Client: The target is an AsnC family transcriptional regulator.

Target sequence: MSNQALAERVHTSPPTCLRRVKRLHDAGLIERQVAILNPQRMAEVIGHGLTAIVEITLDRQDTGALEMFEARVADDFSVQQCYRVSPGPDFCLVVHAKDMPDYQAITQRLFTSDANVRNVKAFFSVKRSKFGAELPLR

Starting binder sequence: ESNQAIFFAQYANRAGSEEEVLRRAQQFLDFIESQRRFGGYNEAEYQQAREELRQAAEEALKRFQ

This is the structural model for those sequences.
């Protein structure tokens, strides 16, 4: 979230918001700051990518098995988000790939190569209608 | 029209040539086979996905005729 976007959410000016952001950071309330890239403008530079929402079901679902899966995906930059979910599958991931062959390579190295992964179901994003991480502070 | 059909159409329509449409259609066939193999599709879903892909590819190919 940019400082301008945060200022609009809390109704303060950008310079005042910058000082308040530093106080939030020092208090440990900000996990991290990131830029959200414009996907259409990035497509002009590096081409269109694919976003997949991927449901994963494991055979063994004990805490150790769940943590092993989470550790496996944590270091892969193609996995943008990983949620342990219920009910239904064990995890819901957000994966970015540059094209379909890249997506297949990602699933091969992370999921189908893992003997504990029973099911891999993908839903490709057709339209990103809303994307954000803003907390509703009001 | 299903979101899957829309996705196939979008990917196929980004192709700049007839050859690239066919290449992308093959990439989607590989994906559909993977979904059947790993439990994501039952037989009806598999057949529906193949038909949606065929239709999207045919429509995309019209751009080059």
């Amino acid at each position: 979230m940019s400082n301008q976007a945060l200022a609009e959410r809390v109704h303060t000016s950008p310079p005042t918001c910058l000082r308040r952001v530093k106080r939030l950071h020092d208090a440990g309330l900000i996990e991290r700051q990131v830029a959200i890239l414009n996907p259409q403008r990035m497509a002009e530079v590096i081409g269109h990518g694919l976003t997949a929402i991927v449901e994963i079901t494991l055979d063994r679902q004990d805490t150790g098995a769940l943590e092993m899966f989470e550790a496996r995906v944590a270091d892969d930059f193609s996995v943008q988000q990983c949620y342990r979910v219920s009910p239904g599958p064990d995890f819901c991931l957000v994966v970015h790939a540059k094209d379909m062959p890249d997506y297949q390579a990602i699933t091969q190295r992370l999921f189908t190569s893992d003997a504990n992964v029973r099911n891999v179901k993908a839903f490709f994003s057709v339209k990103r209608s809303k994307f954000g991480a803003e907390l509703p502070l009001r | 029209e299903s979101n899957q059909a829309i996705f196939f159409a979008q990917y196929a329509n980004r192709a700049g040539s007839e050859e690239e449409v066919l290449r992308r259609a093959q990439q989607f066939l590989d994906f559909i086979e993977s979904q059947r193999r790993f439990g994501g599709y039952n037989e009806a879903e598999y057949q529906q996905a193949r038909e949606e892909l065929r239709q999207a590819a045919e429509e995309a190919l019209k751009r080059f005729q």

Consultant: None of these binders has been made or tested, so every structure and binding effect is a prediction.

Client: The first trial combines N3W, I6W and Y11W. In the binder's first helix, N3 grazes target V126 and I6 rests against it, while Y11 touches target L50 and M100 and hydrogen-bonds to the M100 backbone. Is the set affinity-enhancing, affinity-reducing or affinity-neutral?

Consultant: Strongly affinity-reducing, by prediction, with no reliable placement on the target. Three bulky tryptophans may crowd this face, and Y11W removes a hydroxyl that could supply the hydrogen bond. The effects cannot be separated.

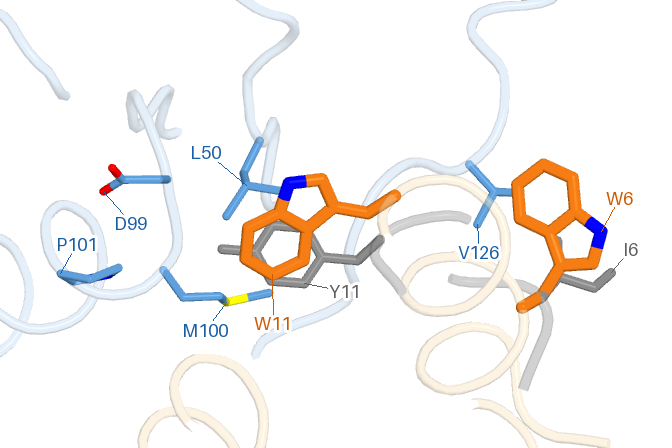
Y11W and I6W near target L50, M100 and V126, with old side chains gray, new ones orange and target residues blue. Only one of the repeated predictions is pictured each time, with dashes for its possible hydrogen bonds; only those that persist from model to model count as bonds in the text.

Client: In the second helix, F38 leans on target T112. How does F38L compare with the best design so far?

Consultant: It outperforms it in predicted affinity and is carried forward. L38 sits against target V120, and their backbones share a hydrogen bond. Binder R14 also gains a hydrogen bond to target H48, as do binder D30 and S34 to target Q104. The smaller leucine probably lets the helix settle closer to the target's strand.

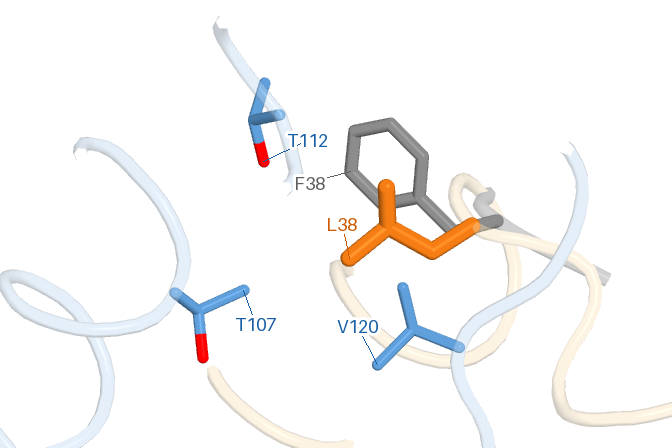
F38L with target T107, T112 and V120.

Client: Loop residue G40 only brushes target V120 and K121. Does G40S strengthen, weaken or preserve binding?

Consultant: Weakens, by this estimate, leaving the binder's position uncertain. Glycine can adopt backbone angles that other residues resist, and this loop may need them.

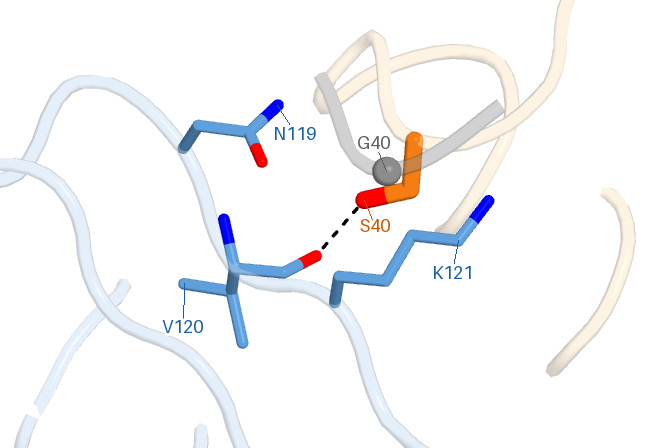
G40S beside target N119, V120 and K121.

Client: True or false: G40A, at that same lightly touching position, makes the binder weaker.

Consultant: True, it is predicted to become much weaker, with no dependable pose. Both a polar and a nonpolar replacement lose ground, suggesting that glycine's flexibility or tiny size matters. The contacts do not explain why alanine fares worse than serine.

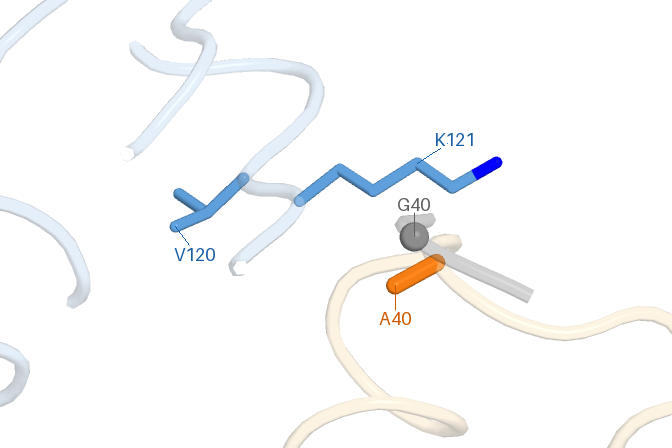
G40A beside target V120 and K121.

Client: Categorise R14E, F31Y, S34W and L38M together. R14 hydrogen-bonds to target H48, and S34 to target Q104. F31 nestles among target M100, Y103, A122 and F124, and L38 holds target V120.

Consultant: Affinity-reducing in the prediction, and no clear pose emerges. Tyrosine may push a hydroxyl into a largely nonpolar site, or tryptophan may be too large at 34. Reversing the charge at 14 or losing leucine's branched shape could also contribute.

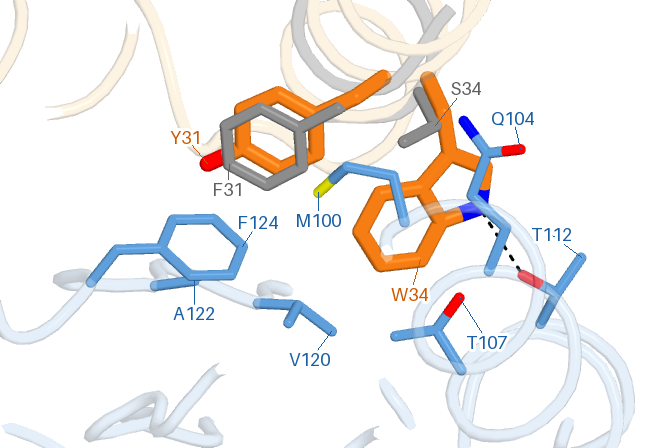
F31Y and S34W near target M100, Q104, A122 and F124.

Client: F28, in the second helix, contacts target M100 and F124. How does F28Y compare?

Consultant: It closely matches the best design so far in predicted affinity, and F28 stays. Tyrosine keeps both contacts, although binder F7 loses touch with target V126. There seems to be room for the hydroxyl but no reward for it.

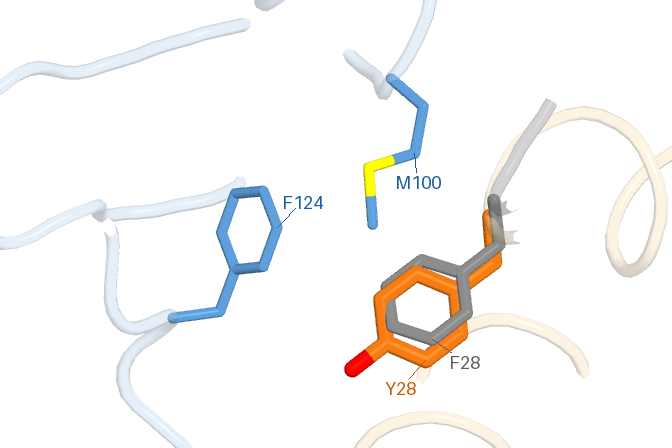
F28Y against target M100 and F124.

Client: What is your estimate for Y11R, R14N and L38E? The old residues meet target L50 and M100, H48, and V120, respectively, each with a hydrogen bond as well as packing.

Consultant: Binding weakens, by this estimate, and the model cannot place the binder with confidence. Putting charges at 11 and 38, against nonpolar partners, is a plausible cause, since shedding water from a charge is costly. Asparagine may also be too short to reach H48.

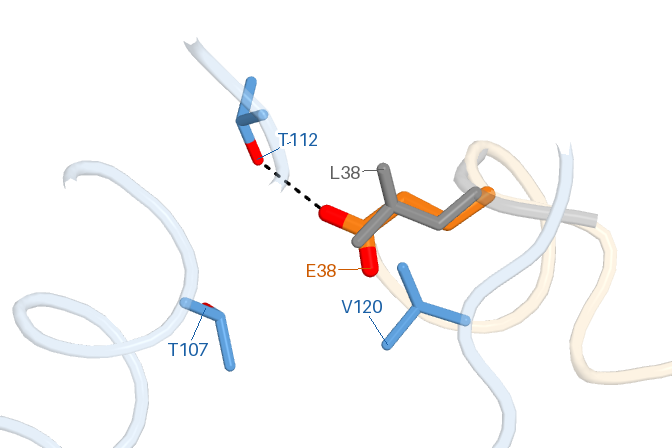
L38E near target T107, T112 and V120.

Client: F7 lies against target L50, M100, F124 and V126. S34 hydrogen-bonds to target Q104, and E45, in the third helix, forms a salt bridge with target K121. True or false: F7W, S34L and E45V together weaken binding.

Consultant: True, predicted binding drops sharply and the pose is unresolved. Tryptophan may overfill the site at 7, while leucine and valine cannot make the polar bonds of the side chains they replace. Any of these could be responsible.

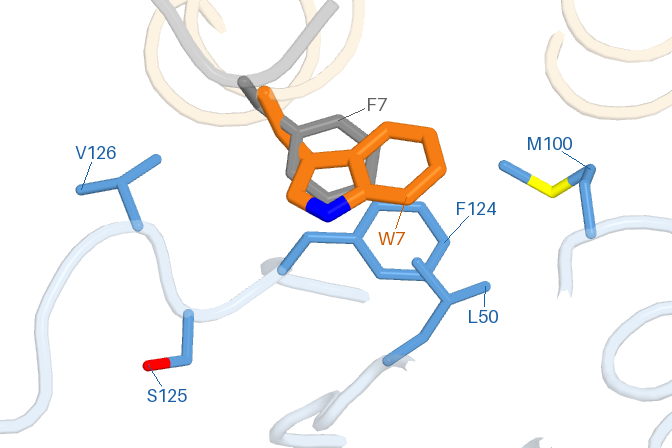
F7W among target L50, M100, F124 and V126.

Client: Categorise E18R, R23E and F28L, all in the second helix. E18 and R23 have no lasting target contact, while F28 touches target M100 and F124.

Consultant: Strongly affinity-enhancing, as modelled, and all three are kept. R18 and E23 remain off the interface, and L28 touches only M100. Binder F7 loses target V126, and the hydrogen bonds from binder R14 to target H48 and binder S34 to target Q104 disappear, so the contacts do not explain the gain. Leucine might fit more comfortably, or the swapped charges might steady the binder, but neither change is tried alone.

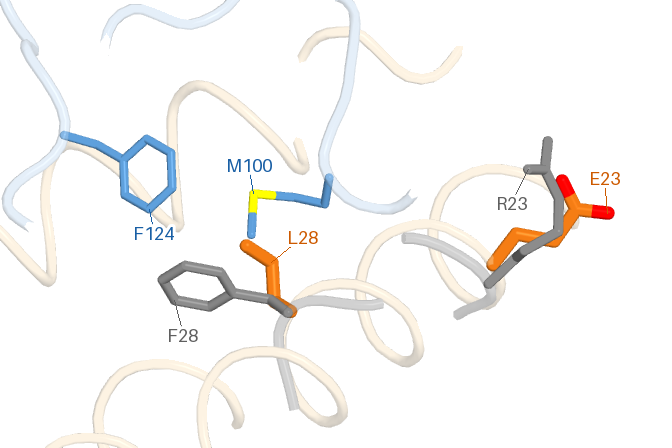
F28L and R23E, with target M100 and F124.

Client: R50, in the binder's third helix, makes no consistent contact with the target. How does R50K compare with the best design so far?

Consultant: Their predicted affinities are about equal, so R50 remains. Lysine also stays clear of the target and keeps the positive charge, which probably explains why little changes.

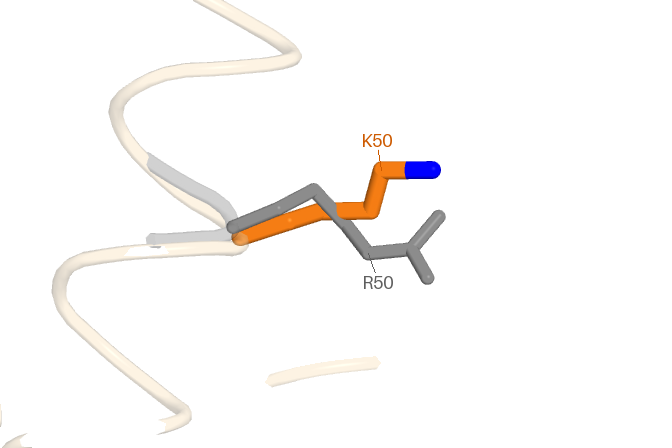
R50K, with no target residue close enough to draw.

Client: Do F7E, Q10E, R14H and Q27D strengthen, weaken or preserve binding? F7 contacts target L50, M100 and F124. Q10 lies on target V126 and hydrogen-bonds to its backbone, R14 touches target H48, and Q27 touches target P101.

Consultant: They weaken it greatly, by this estimate, with no trustworthy pose. A carboxylate in F7's hydrophobic site is a natural suspect. Glutamate at 10 also lacks glutamine's hydrogen-bond donor, and the shorter residues at 14 and 27 may lose their reach.

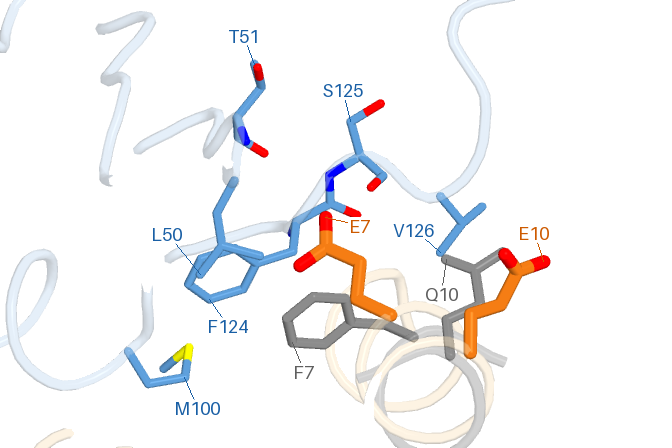
F7E and Q10E overlaid on the earlier pose, near target L50, M100, F124 and V126.

Client: True or false: Q10H, L28T, L38A and E45Q make a weaker binder. Q10 engages target V126, L28 target M100 and L38 target V120, while E45 pairs with target K121.

Consultant: True, it is expected to be far weaker, and its placement is uncertain. Threonine and alanine offer less hydrophobic surface than leucine, glutamine cannot form the salt bridge, and histidine may miss the V126 backbone. So although leucine can replace phenylalanine at 28 and 38, smaller still is not necessarily better.

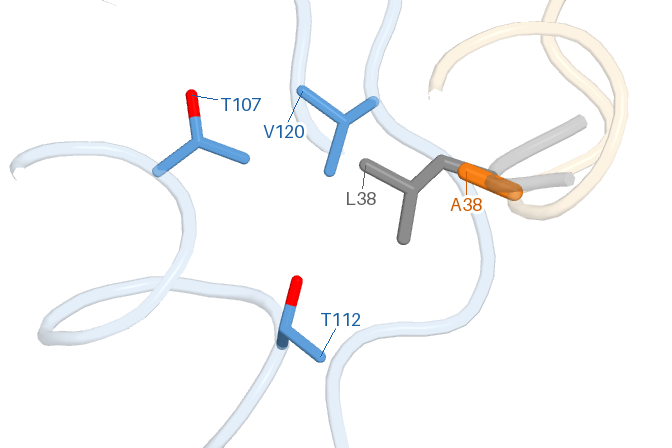
L38A overlaid on the earlier pose, near target T107, T112 and V120.

Client: E19, in the second helix, has no persistent target contact. Which category does E19A fall into?

Consultant: Affinity-neutral, by prediction, and it is not adopted. Alanine makes no steady contact either and suits a helix well, so this charge appears dispensable.

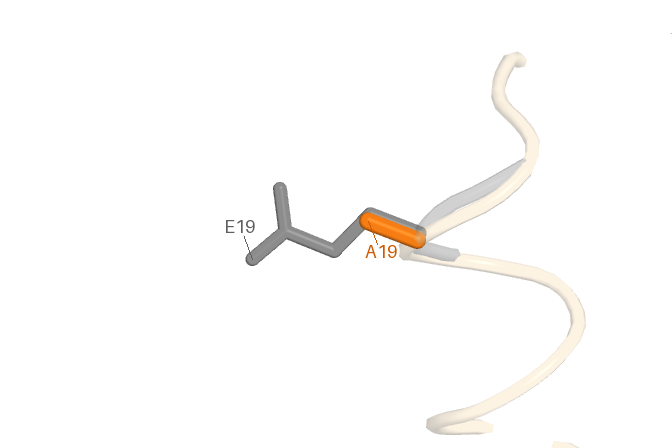
E19A, with no target residue within drawing range.

Client: How does a variant with Q27M, Q35E, R37H and E45K compare? Q27 rests on target P101, and R37 skims target T112. Q35 touches target K121 and hydrogen-bonds to the backbone of target A122, while E45 has its salt bridge to K121.

Consultant: It falls far short of the best design so far in predicted affinity, without a convincing pose. E45K could turn attraction to K121 into repulsion, and Q35E removes an amide that may donate the bond to A122. The separate effects of all four remain unknown.

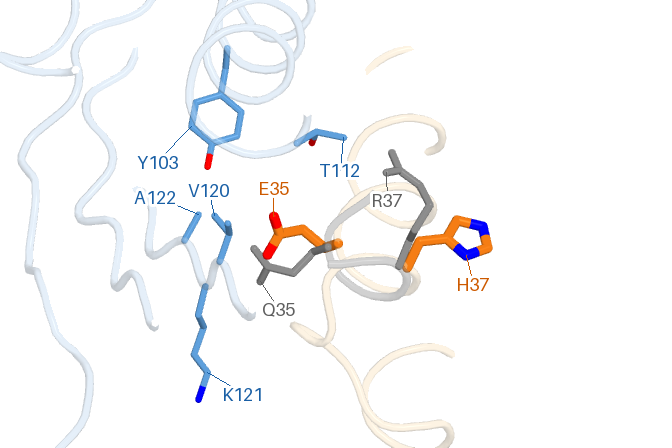
Q35E and R37H near target T112, K121 and A122.

Client: What is your estimate for I6V, F7E, L28M and Q35K? I6 touches target V126, F7 the target's L50, M100 and F124, L28 target M100, and Q35 target K121 and A122.

Consultant: A large predicted weakening, with no settled position on the target. Both variants containing F7E fare badly, consistent with that site needing a hydrophobic residue, though other mutations accompany it each time. Lysine at 35 may also repel K121.

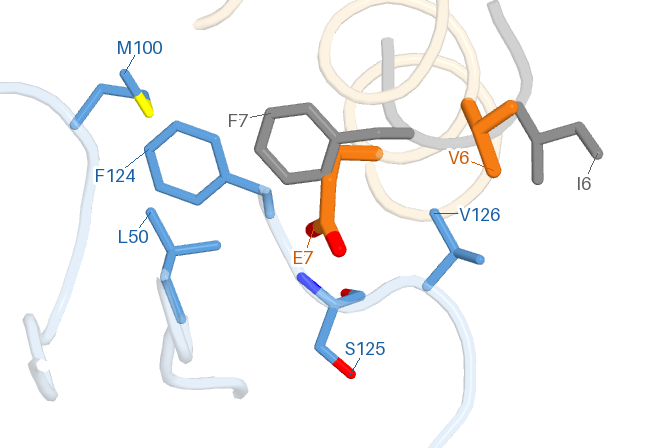
F7E and I6V overlaid on the earlier pose, near target L50, M100, F124 and V126.

Client: E1 is at the binder's tip, and A12, E20 and Q48 lie in its first, second and third helices. None holds a steady target contact. True or false: E1M, A12L, E20D and Q48R weaken binding.

Consultant: False, it is predicted to become a stronger binder, and all four are kept. None of the new residues engages the target steadily, but a backbone hydrogen bond with target N119 shifts from binder G39 to L38. Any benefit is presumably indirect, and the contacts do not show which mutation supplies it.

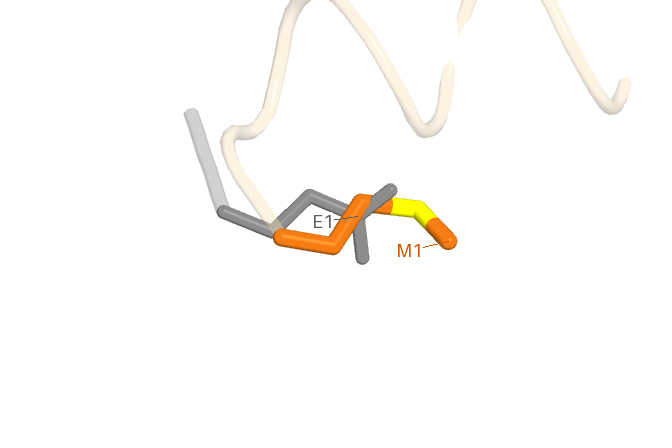
E1M, with no target residue near enough to show.

Client: Which design is best overall?

Consultant: That last one, which carries E1M, A12L, E18R, E20D, R23E, F28L, F38L and Q48R. It is predicted to bind far better than the starting design, with a confidently modelled interface.

Final binder sequence: MSNQAIFFAQYLNRAGSREDVLERAQQLLDFIESQRRLGGYNEAEYQRAREELRQAAEEALKRFQ

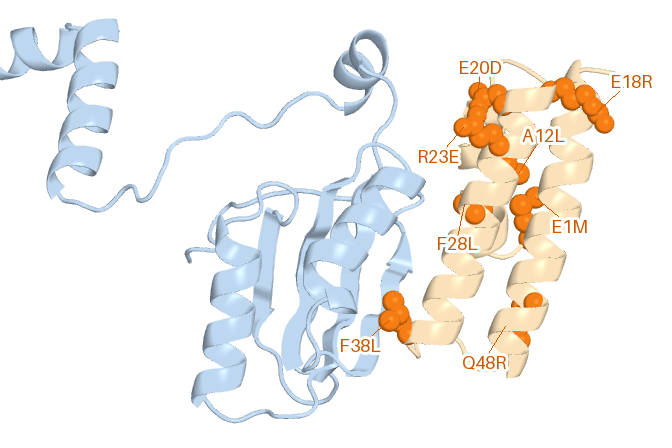
The final complex, with the target pale blue, the binder pale orange and side chains that differ from the start as orange spheres.

Client: What does this target want from a binder?

Consultant: The predictions favor hydrophobic cover around target L50, M100, Y103, F124 and V126, supplied by binder I6, F7, Y11, L28 and F31. At 38 they favor leucine over phenylalanine, against target V120, with backbone hydrogen bonds to V120 and N119 and glycine nearby at 40.

Around that core, the favored design keeps polar groups: binder Q10, Y11 and Q35 bond to the backbones of target V126, M100 and A122, and binder D30 bonds to target Q104. Binder R14 and Q27 lie against target H48 and P101. An acidic residue at 45 also looks worth keeping, given its earlier pairing with target K121.

The predictions argue most directly against serine or alanine at 40. More tentatively, because these mutations come in groups, they disfavor charges at 7, 11 or 38, tryptophans on the binding face, very small residues at 28 or 38, and lysines near target K121. Positions away from the interface appear more tolerant, and changing them can improve predicted binding.